Interviewer: The target is a histidine-containing phosphotransfer protein from Cucurbitaceae.

Target sequence: MALSILKGLLQDYVQSLIEERIVNERFSQILTKFEEPDCVQLINIYLRDVESILSELSITVDSLDLDFSKLSLLADKIEKKSTRIGAQHMKLAATRLIEACDKEDQKIVSQDFNWMKHEFTITQNKFQPVIQMEQRILRVMSKPKYT

Starting minibinder sequence: QKEEDKKIAEELSEEEQEELEELIKKFKKFKKYFKKNGAKGSPDFAAILLIFFEAAYKIIISQ

Computed backbone of the complex, before any changes:
Amino acid sequence: MALSILKGLLQDYVQSLIEERIVNERFSQILTKFEEPDCVQLINIYLRDVESILSELSITVDSLDLDFSKLSLLADKIEKKSTRIGAQHMKLAATRLIEACDKEDQKIVSQDFNWMKHEFTITQNKFQPVIQMEQRILRVMSKPKYT
Amino acid sequence: QKEEDKKIAEELSEEEQEELEELIKKFKKFKKYFKKNGAKGSPDFAAILLIFFEAAYKIIISQ
Repeated sequence: MALSILKGLLQDYVQSLIEERIVNERFSQILTKFEEPDCVQLINIYLRDVESILSELSITVDSLDLDFSKLSLLADKIEKKSTRIGAQHMKLAATRLIEACDKEDQKIVSQDFNWMKHEFTITQNKFQPVIQMEQRILRVMSKPKYT
Repeated sequence: QKEEDKKIAEELSEEEQEELEELIKKFKKFKKYFKKNGAKGSPDFAAILLIFFEAAYKIIISQ
């Protein structure tokens, strides 16, 4: 059936993201469990929320008097959100930043924050095709049959 | 199931079904090529997959 072809291509793409370790199998389970509009919403909410936390981290990292506790709290929020959706590279980047904050090493904190920003750009770019494919599938499912 | 399901099954022409089957055959060959050659020296898997996805989508949505 035509719909199963589109869903199969989406699964092939998601499998490629798992092989790159951008996501883990939790991400695939979410896409299987939830309907297309809910999957799009979950991904968009994740990307928006992490982007907002990264903006707050950027302000905090640029402070002359680094607040390692605040940095660790913000990174912990990203780690938990990333674990929940299965964003593996983002989870690892956040964990690394938390560890740097615990050591109170300003140079490593700065390096790990820059790495996390890099990983977020990659993750965001890799998630956009998932959103597009889910929206296409939804449109096929919603296509009117009579006039 | 309703007349809508029968209508969906009837909306794809024999020509459109054949076009979809040809697309899937080509994509299967591409997947084999990608696995055989890995990422080195091959096109970006994601970019090509999206081309196949959009082509299939256009056939399905256009009637």

All the structures and outcomes here come from computational predictions of the binding interface, not from measurements.

In the first trial, how would E54N in the binder change its interaction with the target?

Designer: It likely wouldn't change the predicted strength. E54, in the binder's third helix, forms a salt bridge with the target's R136 and a hydrogen bond to Q132. Asparagine gives those up but hydrogen-bonds to R136, so a negative charge seems dispensable here. The parent sequence, meaning the best design so far, keeps E54.

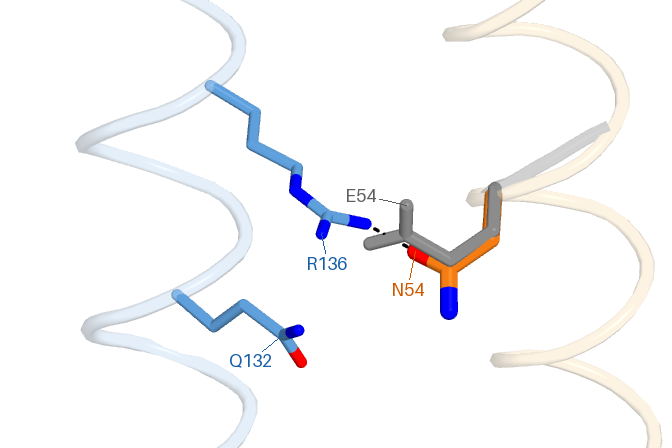
E54N beside target Q132 and R136, with the old side chain gray, the new one orange and target residues blue. The close-ups each come from a single predicted structure, whose polar contacts are dashed; the discussion ignores those that don't recur across predictions.

Interviewer: What is the impact of F27Y on binding strength?

Designer: Predicted binding strength increases. F27, in the second helix, rests against the target's L9. Tyrosine preserves that contact and adds a hydrogen bond to target D12, while binder L50 gains contact with target Y13. The likely benefit is a hydroxyl that finds a partner without sacrificing the ring's packing. F27Y joins the parent sequence.

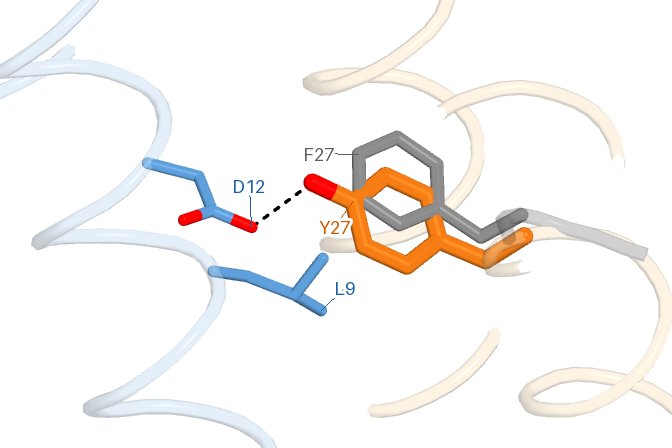
F27Y with target L9 and D12.

Interviewer: Is binding better after K40L, or not?

Designer: Better, yes, in the prediction. The lysine sits in a binder loop and only grazes the target's D12, Q15, S16 and E19. Leucine brushes just S16 and E19, so the contacts don't explain the gain. K40L is carried forward.

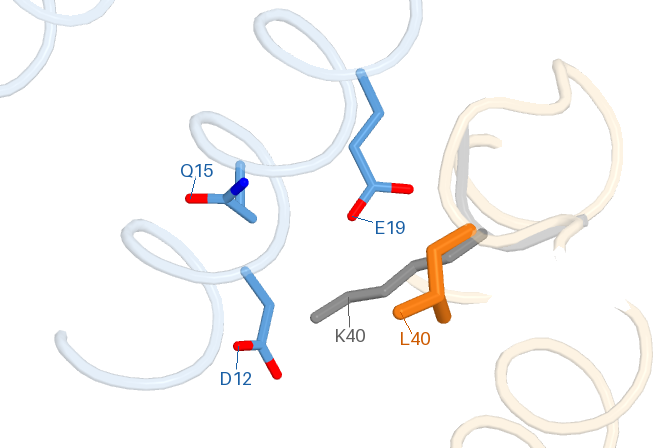
K40L with target D12, Q15 and E19.

Interviewer: How would L49N affect the interaction?

Designer: Modelled binding stays about the same. L49, in the third helix, lies against the target's L9, D12 and Y13. Asparagine still meets Y13 and hydrogen-bonds to the backbone of L9, which may compensate for the packing it gives up. The parent sequence retains leucine.

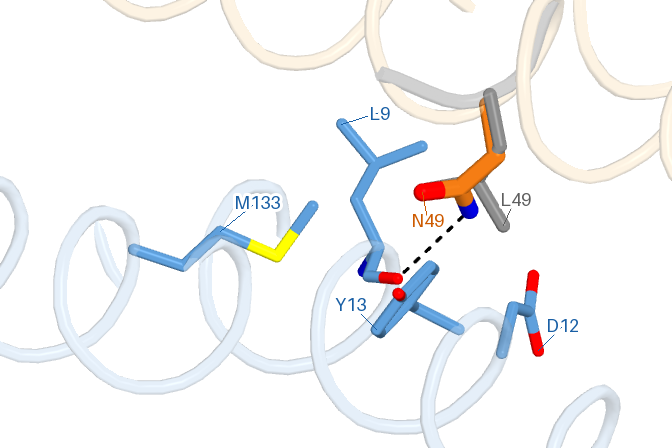
L49N with target L9, D12, Y13 and M133.

Interviewer: What does Q63N do to binding strength?

Designer: Predicted strength is essentially unaffected. The binder's terminal glutamine has no lasting contact with the target, and asparagine only skims target K143. Binder Y57 loses its contact with target R139, at no apparent cost. Q63 stays.

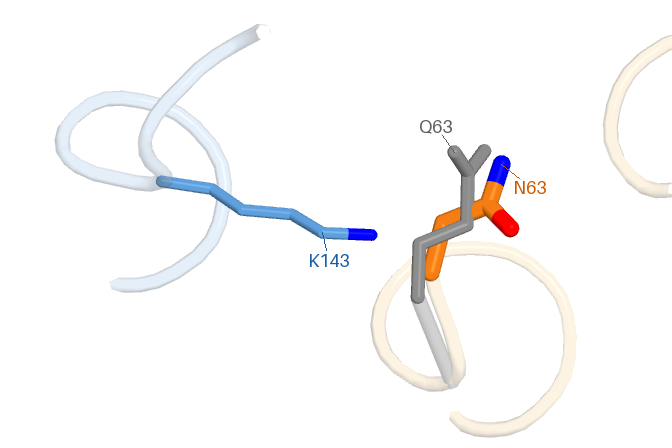
Q63N with target K143.

Interviewer: Does A9D improve binding, or not?

Designer: Not better; the computed result is about unchanged. A9, in a binder loop, has no stable target contact. Aspartate touches the target's M1 and hydrogen-bonds to the backbone of M1 and A2, as does binder D5. Meanwhile binder Y57 loses target L6. That loss may offset the new bonds, or bonds to an exposed chain end may be worth little. The change is dropped.

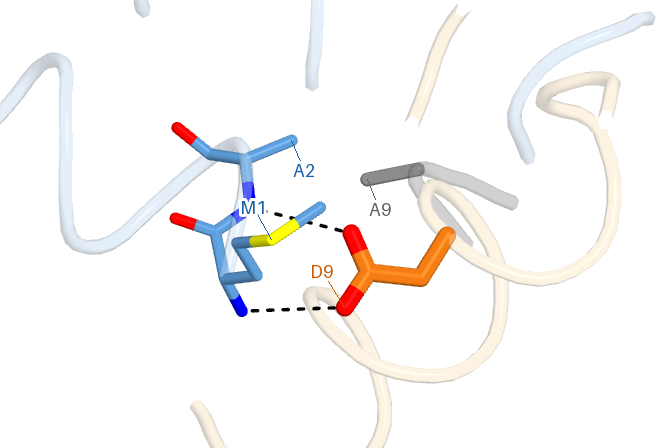
A9D with target M1 and A2, the old binder laid onto the new pose.

Interviewer: How would E11K alter the interaction?

Designer: It is expected to make little difference. E11, in the same loop, makes no consistent contact, and lysine just brushes the target's K145. Even a charge reversal seems to matter little this far toward the edge. E11 remains.

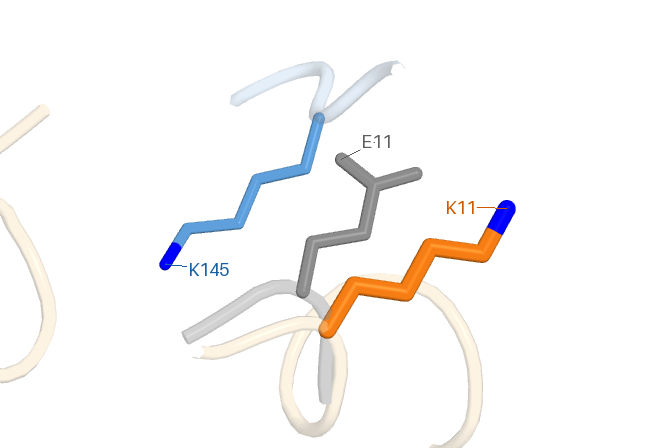
E11K with target K145.

Interviewer: What is the combined impact of L49V, F53R and Y57A?

Designer: Predicted binding strength falls sharply, and the binder can no longer be placed reliably. These residues line the third helix. Besides L49's contacts, F53 covers the target's L6, L9, M133 and R136, and Y57 covers L6, R136, R139 and V140. Shrinking side chains and putting a positive charge among hydrophobic residues near R136 plausibly ruins the fit, though no single change can be blamed. None is kept.

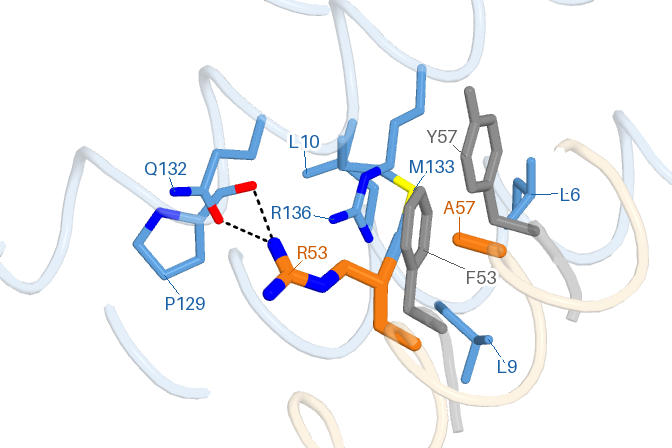
F53R and Y57A with target L6, L9, L10, P129, Q132, M133 and R136.

Interviewer: Is binding better with K7N, Q17L and A46Q together?

Designer: Yes, it is predicted to be better. Position 7, in the first helix, stays clear of the target, and position 17, in the second, goes from no regular contact to grazing target M1. In the third helix, A46 touches target Y13; glutamine keeps that contact and reaches on to hydrogen-bond with S16, E20 and K126. Its amide can both donate and accept, which suits this mixed polar patch.

Binder E10 also gains a hydrogen bond to target M1's backbone, and binder L40's backbone gains one to target S16, while Y57 lets go of target R139. A46Q looks the likeliest contributor, but it isn't tested alone. All three enter the parent sequence.

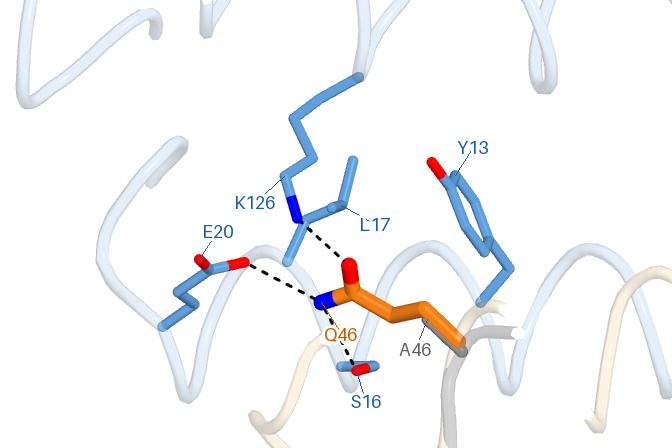
A46Q with target Y13, S16, L17, E20 and K126.

Interviewer: How would E4L, K36S and L49I change the interaction?

Designer: They likely wouldn't shift predicted binding. Positions 4 and 36, in the first and second helices, lie away from the target before and after. Isoleucine meets the same target L9, D12 and Y13 as leucine, fitting their similar size and chemistry. Binder F53 picks up target I137, while F45 loses target S16. The parent sequence stands.

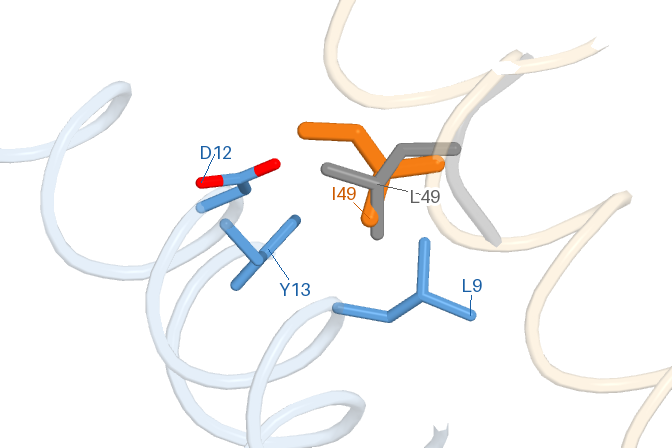
L49I with target L9, D12 and Y13.

Interviewer: What effect does I24L have on binding strength?

Designer: Computed strength holds about level. Either side chain, in the second helix, leans on the target's I5, suggesting that this hydrophobic contact tolerates a different shape. Binder E10's hydrogen bond to target M1 disappears without an evident penalty. I24 is retained.

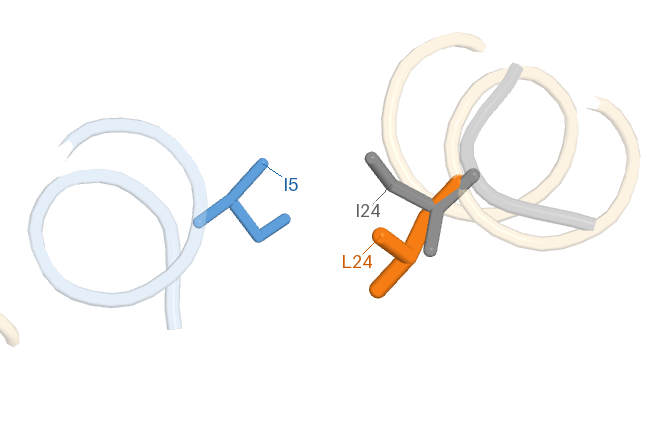
I24L with target I5.

Interviewer: Is binding better after A9D, E11L and I60V, or not?

Designer: Not better; it is modelled as much the same. D9 and binder D5 again bond to the backbone of the target's M1 and A2. Position 11, now against target K145, stays there as leucine. In the third helix, I60 contacts target A2, L6 and V140; the smaller valine loses L6 but adds a backbone hydrogen bond to K143. Binder E10, L20 and Y57 lose contacts with target M1, I5 and L6, respectively. Gains and losses may cancel, and the set is left behind.

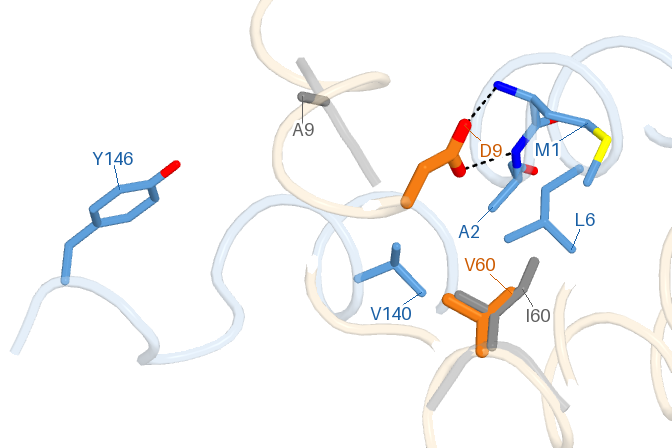
I60V and A9D with target M1, A2, L6, V140 and Y146.

Interviewer: How would E11N, F53L and A56K affect the interaction?

Designer: They would greatly weaken predicted binding, leaving no trustworthy bound arrangement. Other substitutions at 11 are tolerated, so suspicion falls on the third helix. Leucine may not fill the space F53 occupies among the target's L6, L9, M133 and R136. Replacing A56, which lightly touches target L6 and L9, puts a long, charged chain beside those hydrophobic residues. Either or both could be responsible. The parent sequence is unchanged.

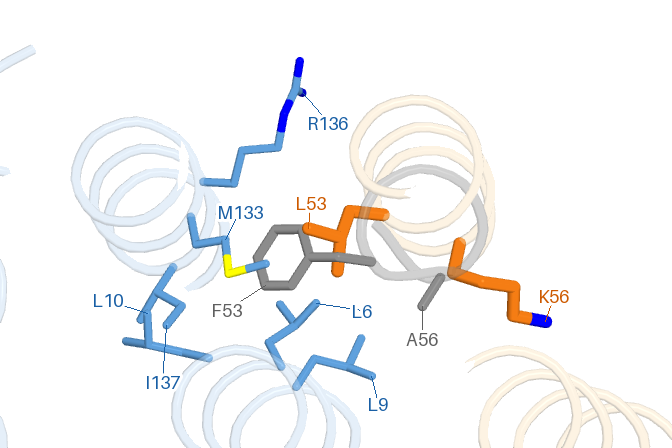
F53L and A56K with target L6, L9, L10, M133, R136 and I137.

Interviewer: What is the impact of L49K?

Designer: Predicted binding strength drops steeply. Lysine still lies against the target's D12 and Y13 but loses L9, and it bonds to D12's backbone instead of forming a salt bridge. Binder K31 loses its packing against D12, and the hydrogen bonds from E10 to target M1 and from L40 to target S16 vanish. Since asparagine is tolerated here, the trouble is probably lysine's charge or length more than polarity itself. L49 stays.

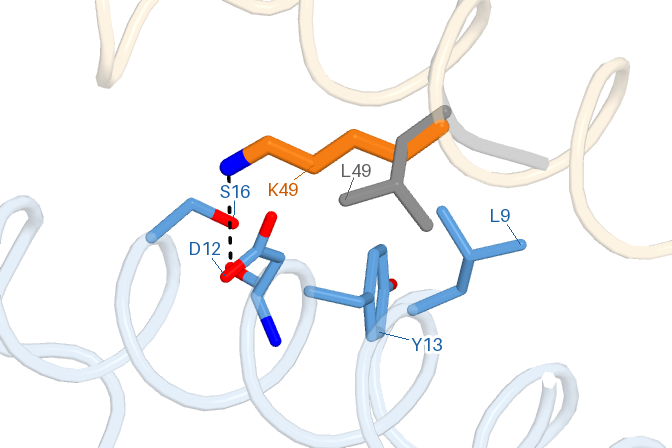
L49K with target L9, D12, Y13 and S16.

Interviewer: Do K2R, I24V and L50N give better binding, or not?

Designer: Not better; the prediction hardly moves. Position 2, in the first helix, remains off the interface, and valine at 24 still meets the target's I5. L50, in the third helix, sits against target Y13, P129 and M133, which asparagine only grazes. Binder E54 gains packing with target R136, and E10 loses its bond to M1. L50's snug fit appears dispensable, at least in this combination. None of these is adopted.

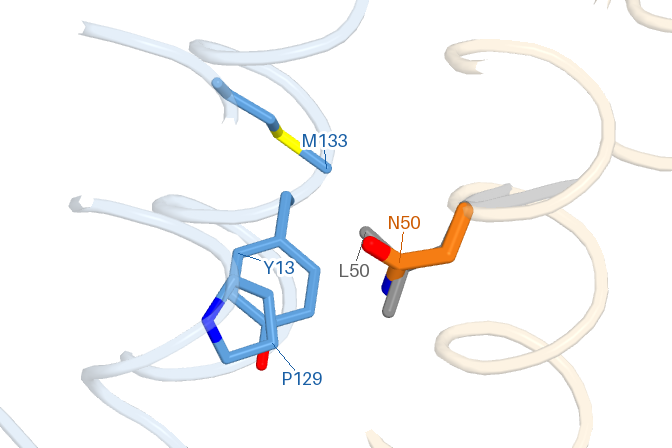
L50N with target Y13, P129 and M133.

Interviewer: How would E11L on its own change the interaction?

Designer: It likely wouldn't change modelled binding. Glutamate rests on the target's K145, whereas leucine makes only glancing contact, and binder E10 again loses its bond to target M1. Neither seems to contribute much. The parent sequence keeps E11.

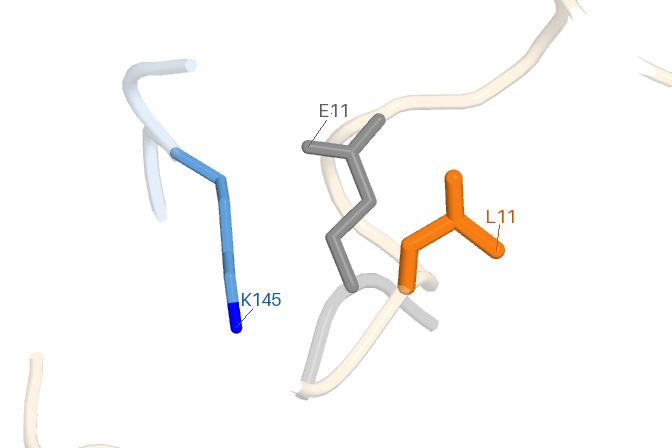
E11L with target K145.

Interviewer: What do G41R, Q46W and I61K do to binding strength?

Designer: Predicted strength decreases greatly, and the binder shifts on the target. G41, in a loop, only skims the target's S16, E19 and E20; arginine presses against E19 and E20. Tryptophan at 46 covers target Y13, S16, E20 and K126 but keeps only S16 as a hydrogen-bond partner. I61, in the third helix, contacts target V140 and K143 and bonds to K143 through its backbone. Lysine loses all that and puts a positive charge near target R139.

Binder L40 and F45 also lose their hold on target S16, and E10 its bond to M1. Bulk, lost bonds and repulsion could each contribute. All three changes are discarded.

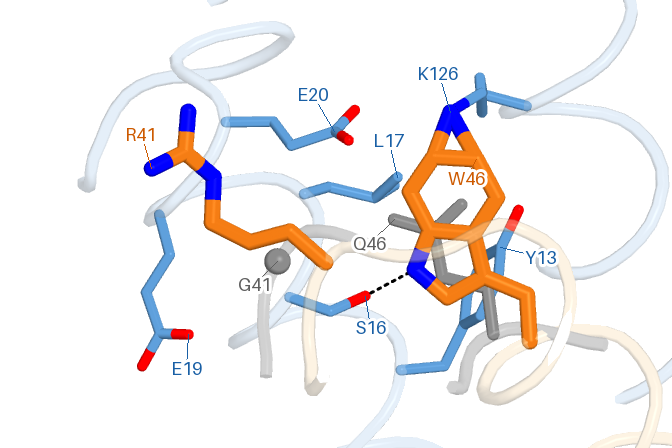
Q46W and G41R with target Y13, S16, L17, E19, E20 and K126.

Interviewer: Is binding better after E10I, L49F and F52H, or not?

Designer: No, it is predicted to be far worse. Here the parent's loop residue E10 hydrogen-bonds to the backbone of the target's M1, A2 and L3. Isoleucine's side chain cannot, and settles against A2 and V140. Phenylalanine at 49 trades target D12 for M133, while binder L50 loses target Y13 and M133, which suggests crowding. In the third helix, F52 brushes target L9, and histidine loses even that. The effects can't be separated, and none of the changes is kept.

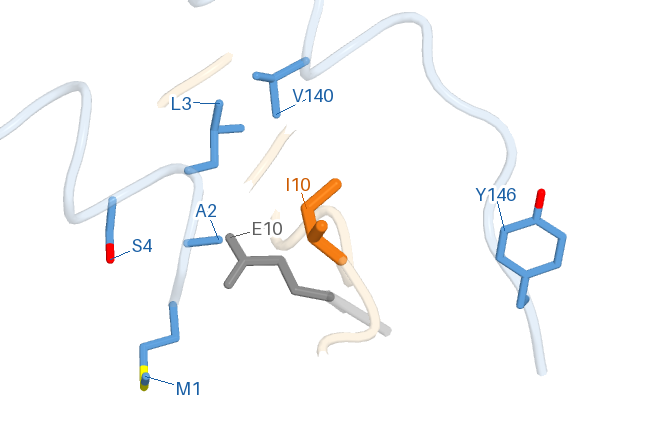
E10I with target M1, A2, L3, S4, V140 and Y146.

Interviewer: Which design is best overall?

Designer: The one carrying K7N, Q17L, F27Y, K40L and A46Q. Its predicted binding is far better than the starting design's, and its interface is modelled with confidence.

Final sequence: QKEEDKNIAEELSEEELEELEELIKKYKKFKKYFKKNGALGSPDFQAILLIFFEAAYKIIISQ

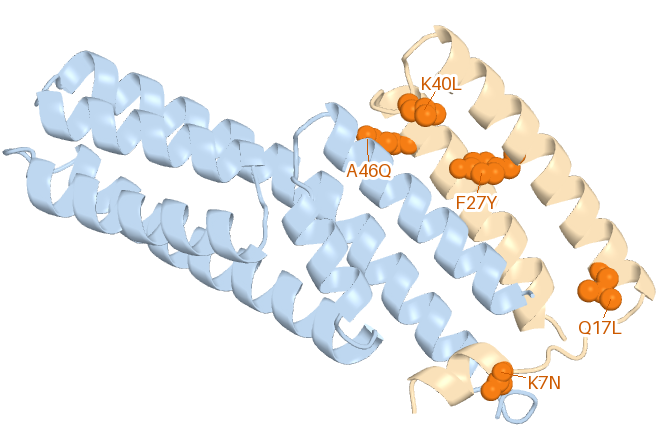
The whole final complex, with the target pale blue, the binder pale orange and side chains that differ from the start as orange spheres.

Interviewer: What does this target want from a binder?

Designer: The predictions favor a largely hydrophobic third helix, with aromatic F53 and Y57 over the target's L6, L9, M133, R136 and V140, and aliphatic I60 and I61 near V140. Those positions are only changed in groups, so their individual importance is inferred. Position 49 suits a medium-sized, uncharged side chain. The second helix supplies aliphatic contact with target I5 from L20 and I24, and a salt bridge to D12 from K31.

Around that core, they favor side chains that pack and hydrogen-bond at once: tyrosine at 27 for target L9 and D12, and probably glutamine at 46 for Y13, S16, E20 and K126. Leucine beats lysine at 40, for unclear reasons. Binder positions 9, 11, 24, 54 and 63 tolerate the substitutions tried alone there.

The clearest thing to avoid is lysine at 49. With less certainty, the predictions also argue against positive charges at 53, 56 or 61, smaller side chains at 53 or 57, bulky rings at 46 or 49, and removing E10's ability to hydrogen-bond.